Fitting a nanobody to an IS4-like transposase domain

How does a binder grip a surface that is both greasy and acidic? This site, on a transposase IS4-like domain-containing protein from Actinomycetes, mixes exposed hydrocarbon with carboxylates and backbone groups, and those polar atoms are costly to bury without partners. The binder was a 117-residue nanobody. All structures and shifts in binding described here came from computation, not experiment.

Target sequence: MLVIADRGFYRFRLWADAAATGADLLFRMSAGPELPVVEPLPDGSYLSFLLDPRVRGRRSNQKHRGSAVLEEPSGPTVRVIEYEVTNRDGSGDLFCLITTILDPTDAAAAELADAYNQRWGATRSRTGLSS

Starting nanobody: QVQLQESGGGLVQAGGSLRLSCAASGSTLSNYTVGWYRQAPGKQRELVAVIALRGTYYADSVKGRFTISRDNAKNTVYLQMDSLRPEDTAVYYCNAIKITYEQLEYWGQGTQVTVSS

Predicted structure:
Amino acid sequence: MLVIADRGFYRFRLWADAAATGADLLFRMSAGPELPVVEPLPDGSYLSFLLDPRVRGRRSNQKHRGSAVLEEPSGPTVRVIEYEVTNRDGSGDLFCLITTILDPTDAAAAELADAYNQRWGATRSRTGLSS
Amino acid sequence: QVQLQESGGGLVQAGGSLRLSCAASGSTLSNYTVGWYRQAPGKQRELVAVIALRGTYYADSVKGRFTISRDNAKNTVYLQMDSLRPEDTAVYYCNAIKITYEQLEYWGQGTQVTVSS
């Protein structure tokens, strides 16, 4: 069962709760958030993690207090898929997906990109259907 | 077809610096994930560094000494190598991967880096 969500639906709590049900997730991330590359994968995707806001908050307090030891940033492991959809004029739109499907042999990055695009019609012409 | 050309290799004394370049022709690198790999004689090829759209990766053996960067205006990815050691001696290869409806993957021919003691 694959739960696919468009840009803007991502919340750390939502992700964590949905993943805990055992569902496979595929969310589009909005532009901007850094996703550290923990491990590059052979298909061009990579492993990363979602910084837990409680960890982020504790780290912020440790810095403010001048603590000698900072907690390492952590959170749930995700696989990141960065891909391009080519428009008719040859330009490309960039997408960033995060997923719980961590092993590329279970689903290749291109297959997940295609599944996302089919769900939200990202492969449809920018001019719509030909008249 | 994308073609990748590495340059900037050569002979350098330990503690020195080199900057490798991976220049692309036939397409822009701006939407590619670009990596540097190296292979020393008799050893397996190993990943050195990666620049993706949202982050970078460095192998533990090069963290703090090597920096990967991208210049989209020159269609080039760089590997700045500082504090070079004899164990960094290898052929360095550039790799570029882009995901569309399929994976597109290209490799350069390699550039030799030799670090003398």

Residues are numbered sequentially along each chain, without an antibody numbering scheme. Each design was built on the best one so far, called the parent.

1. The first design combined R54T in CDR2 with I97W in CDR3. The binder's Arg54 had hydrogen-bonded to the target's Ser30 and Pro33 backbone and lain against Leu35 and Cys96, while Ile97 rested on the target's Gly44. With both installed, the nanobody was predicted to be a far inferior binder. No reliable bound structure emerged. Threonine may have lacked reach, or tryptophan may have been too bulky, but the two effects could not be separated.

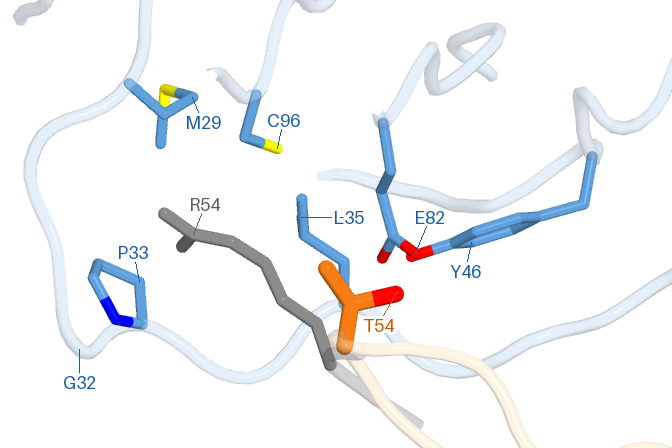
R54T laid onto the parent's pose near Pro33, Leu35 and Cys96, with the old side chain gray, the new one orange and target residues blue. The close-ups each come from a single predicted structure, whose polar contacts are dashed; the text goes by what most predictions agree on, which may be fewer bonds.

2. Y101L replaced a CDR3 tyrosine that only grazed the target's Ala110. The variant's predicted affinity stayed about level with the parent's. Leucine settled against the target's helical residues Asp114 and Asn117, polar neighbors that probably offered little reward for hydrocarbon. The tyrosine was kept.

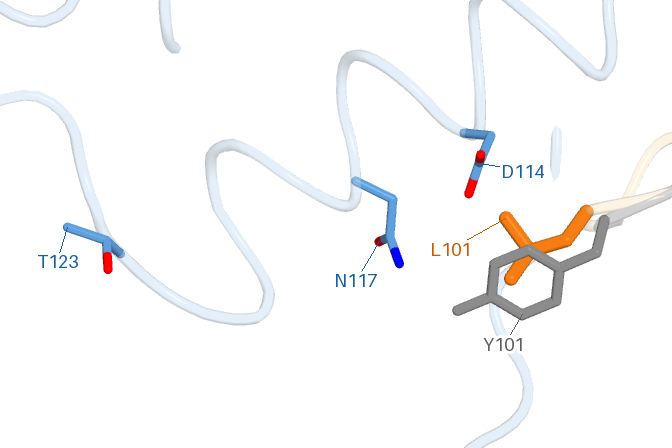
Y101L beside the target's Asp114, Asn117 and Thr123.

3. Next came T56I, at a CDR2 threonine that brushed the target's Val37. The computed verdict was neutral for binding, and the parent stood. Isoleucine made the same glancing contact, so its extra hydrocarbon apparently found nothing more to cover.

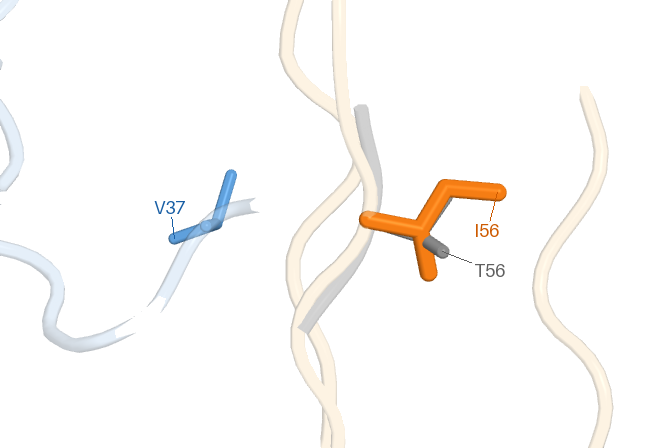
T56I next to the target's Val37.

4. Consider Y57F in CDR2 together with Q103N in CDR3. The binder's Tyr57 had lain across the target's Val37, Val38 and Pro40, and Gln103 against its Asp43. The pair worsened predicted binding severely, leaving no trustworthy pose. One substitution removed a hydroxyl and the other shortened an amide side chain by a carbon, and either or both could have been responsible.

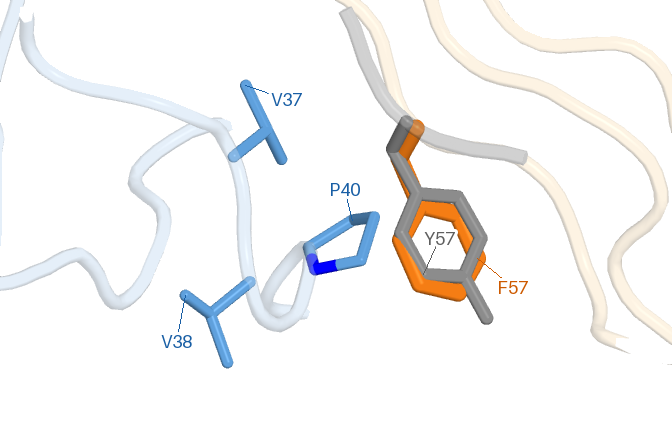
Y57F with the target's Val37, Val38 and Pro40.

5. T56V and T100N changed two threonines at the fringe, Thr56 skimming the target's Val37 and Thr100, in CDR3, its Glu84. The binder carrying both roughly matched the parent in the predictions and was set aside. Val56 stayed marginal, Asn100 found no lasting partner, and Arg54 picked up contact with the target's Ala31. Neither threonine seemed to bear much load.

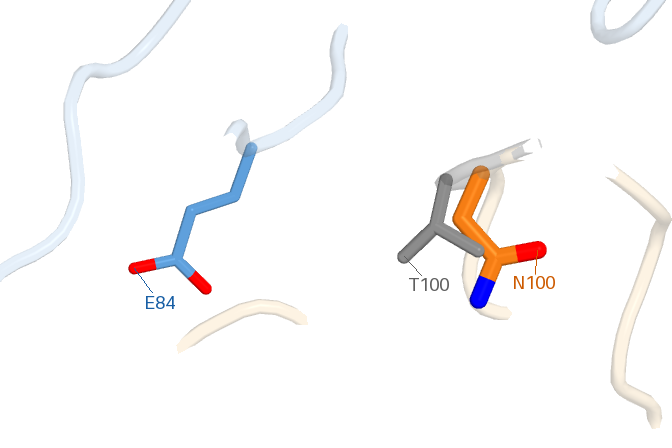
T100N near the target's Glu84.

6. A52T and L53R altered neighbors in CDR2. Ala52 had touched the target's Tyr46, while Leu53 lay against its Glu82 and Leu94 and made a backbone hydrogen bond to Glu82. With these installed, the nanobody was predicted to be a superior binder and became the parent. Thr52 stayed on Tyr46. Arg53 kept leucine's contacts, adding a salt bridge to Glu82 and a hydrogen bond to the target's Phe95 backbone, although Arg54 lost its backbone bond to Glu82. Arginine plausibly suited the spot by offering a greasy stem to Leu94 and a charge to the acid, but threonine may have contributed too.

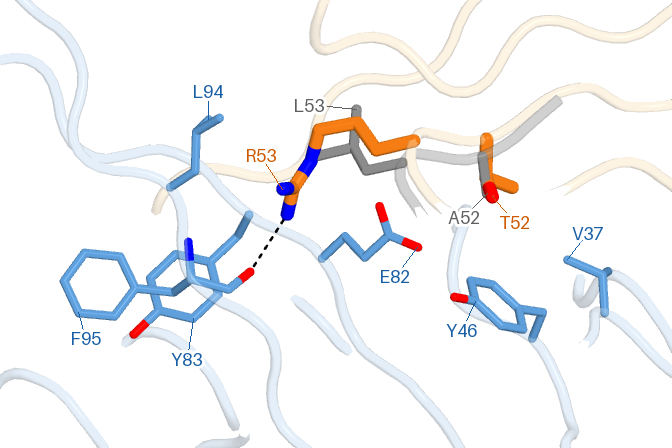
L53R and A52T among the target's Tyr46, Glu82, Leu94 and Phe95.

7. L29I swapped isomers at a CDR1 position with no persistent target contact. The variant's computed affinity remained close to the parent's. Isoleucine did not engage the target either, so the change in branching probably went unfelt at the interface. Leucine stayed.

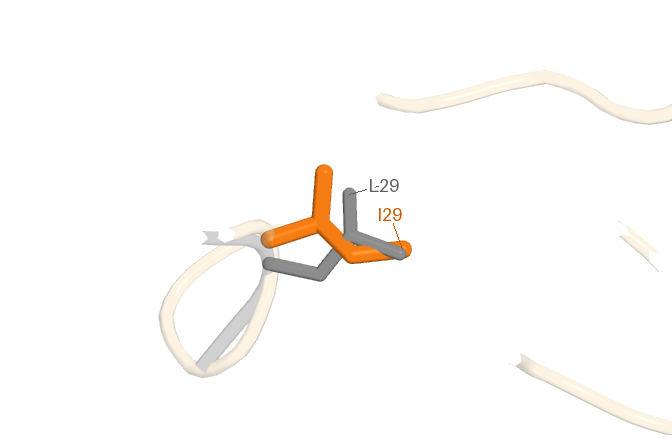
L29I, with no target residue close enough to draw.

8. Y57D stood alone, replacing the binder's ring that now covered the target's strand from Val37 through Pro40. The predicted effect was strongly destabilizing for binding, and the complex could not be modelled with confidence. Aspartate likely left the valines and proline uncovered while bringing a negative charge near the target's Glu39. Tyr57 remained.

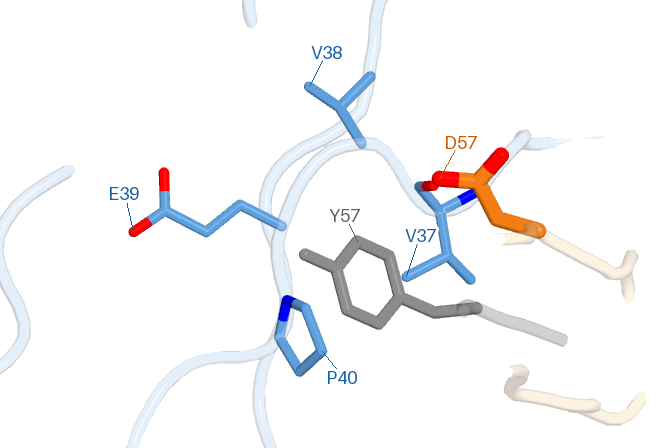
Y57D facing the target's Val37, Val38, Glu39 and Pro40.

9. Now take T52K combined with Y57D. The binder's Thr52 had leaned on the target's Tyr46, and Tyr57 on that same strand. Together they sharply weakened predicted binding, again without a dependable pose. Since Y57D had done as much by itself, this showed only that lysine at 52 could not rescue it.

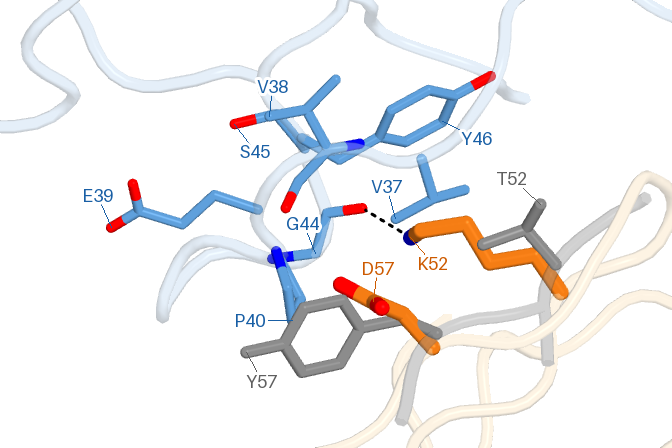
Y57D and T52K with the target's Val37 through Pro40, Gly44, Ser45 and Tyr46.

10. R54K was paired with I97A. The binder's Arg54 had bonded to the target's Ser30, Ala31 and Pro33 backbone and touched Ala31, Leu35, Glu82 and Cys96, while Ile97 sat against its Asp43 and Gly44. This binder was predicted to underperform the parent and was dropped. Lysine preserved the backbone bonds but no longer nestled against Ala31 or Glu82, and alanine lost steady contact altogether. The binder's Val50 also left the target's Pro40, and Ile99 left Ile81 and Ala109. Thinner packing probably outweighed a new bond from Thr52 to Glu82, though neither substitution could be blamed alone.

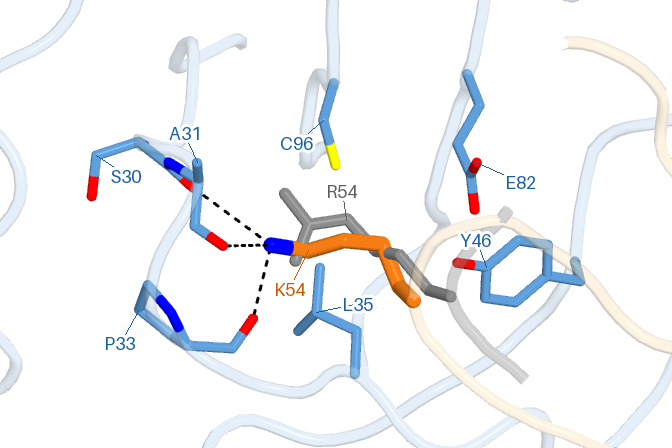
R54K near the target's Ser30, Ala31, Pro33, Leu35 and Cys96.

11. Y32W enlarged a CDR1 aromatic that had no steady contact with the target. With tryptophan installed, the nanobody was expected to be a better binder, and it took over as parent. Trp32 made no steady contact either. The binder's Lys98 regained packing against the target's Glu84, while Asn31 lost its hydrogen bond to that acid. These contacts did not explain the gain, though the larger ring may have braced the loops.

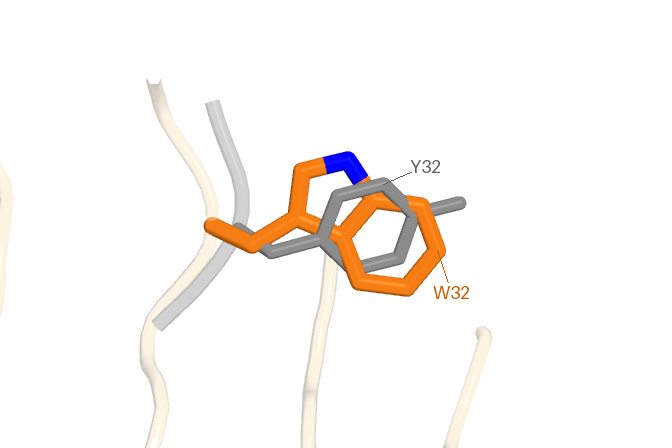
Y32W, with no target residue near enough to show.

12. R54W and Y57L changed CDR2 at two points: the arginine bonded to the target's backbone around Ala31, and the tyrosine spread over its Val37 through Pro40. The variant's predicted affinity sank far below the parent's, and no convincing pose was found. Tryptophan probably could not reproduce arginine's bonding, and leucine offered less surface than a ring, but their shares of the loss were unknown.

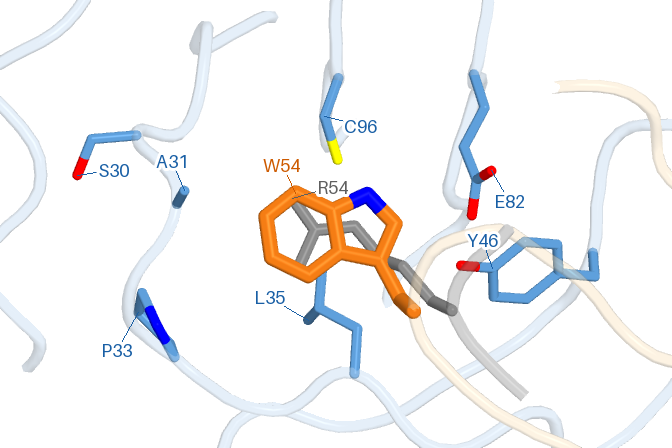
R54W amid the target's Ser30, Ala31, Pro33, Leu35 and Cys96.

13. G55P replaced a CDR2 glycine in faint contact with the target's Val37. The computed verdict was destabilizing for binding, so glycine stayed. Proline did press against Val37, but neighboring Arg54 lost its bond to the target's Ser30 and its contacts with Leu35 and Cys96. The rigid ring likely reshaped the turn, costing more than it added.

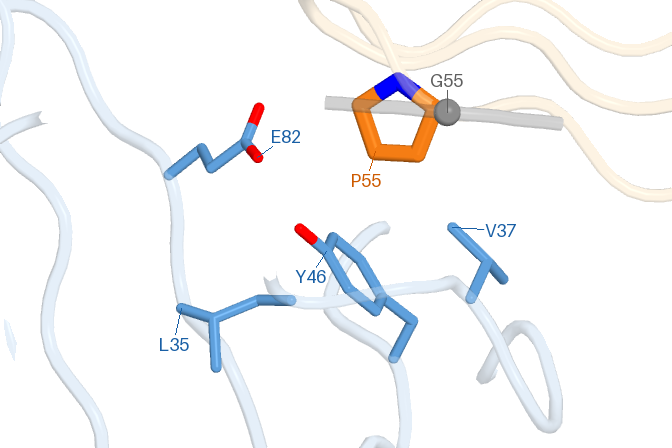
G55P beside the target's Leu35, Val37, Tyr46 and Glu82.

14. Then there was T33R in CDR1 with R54N in CDR2. Thr33 had scarcely reached the target's Gly44, whereas Arg54 bonded to its Ser30, Ala31 and Pro33 backbone and touched Leu35, Glu82 and Cys96. The pair improved predicted binding and was carried forward. Arg33 lay against Gly44 and hydrogen-bonded to the target's Leu41 and Ser45 backbone. Asn54 gave up the more distant contacts and bonded to the target's Tyr46 and Glu82, with Thr52 also bonding to Glu82. Both new side chains found polar partners, which may explain the gain, but neither was tested alone.

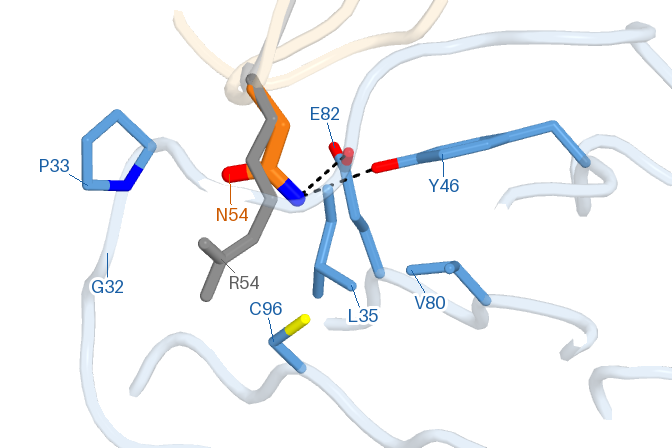
R54N with the target's Tyr46, Val80 and Glu82.

15. N31T changed a CDR1 asparagine resting on the target's Leu94. The binder with threonine was predicted to roughly match the parent, which was retained. Thr31 kept that contact and hydrogen-bonded to the target's Glu84. The binder's Arg53 recovered a salt bridge to Glu82 that had lapsed, while Asn54 lost its packing there. These exposed polar contacts seemed to bring little net benefit.

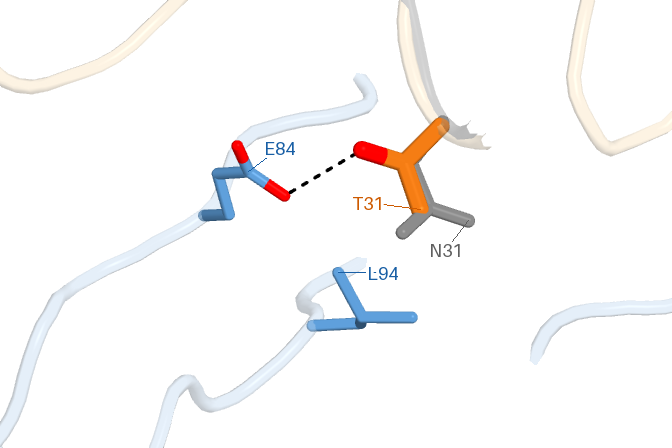
N31T beside the target's Glu84 and Leu94.

The best overall was design 14, carrying Y32W, T33R, A52T, L53R and R54N. It had a confidently modelled interface and was predicted to bind far better than the starting nanobody.

Final nanobody: QVQLQESGGGLVQAGGSLRLSCAASGSTLSNWRVGWYRQAPGKQRELVAVITRNGTYYADSVKGRFTISRDNAKNTVYLQMDSLRPEDTAVYYCNAIKITYEQLEYWGQGTQVTVSS

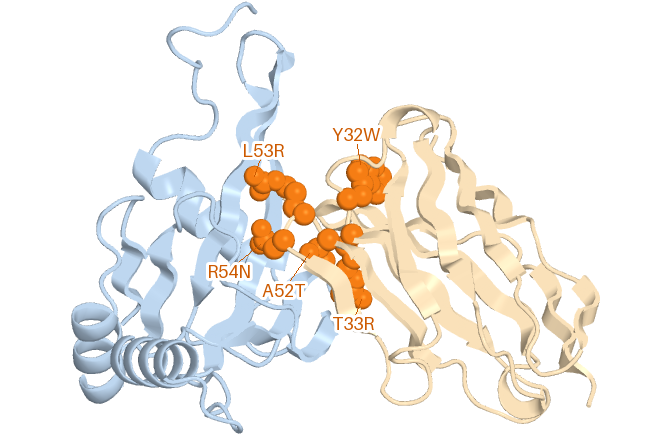
The final complex, with the target pale blue, the binder pale orange and side chains that differ from the start as orange spheres.

So what did this target want? The predictions favored broad hydrophobic cover for its Val37, Val38 and Pro40, supplied by the binder's Tyr57 with framework residues Leu47 and Val50 on the proline. Around the target's Glu82, they favored hydrogen-bonding side chains, Thr52 and Asn54, flanking an Arg53 that also covered Leu94. The long donor Arg33 reached the backbone around the target's Gly44, and Trp32 helped without steady contact.

CDR3 completed the modelled grip, though its contributions were less well tested. Lys98 paired its charge with the target's Glu84, Ile99 added hydrophobic packing and a backbone bond to that residue, Ile97 and Gln103 met Asp43, and Tyr101 ended up against the helix around Asn117. Binder positions 29, 31, 56, 100 and 101 tolerated the substitutions tried.

The predictions argued most directly against aspartate at binder position 57 and proline at 55. Every design that replaced Tyr57 or Ile97 lost predicted affinity, mostly alongside a second substitution, so the computed evidence favored keeping the tyrosine ring and a mid-sized hydrophobic side chain at 97.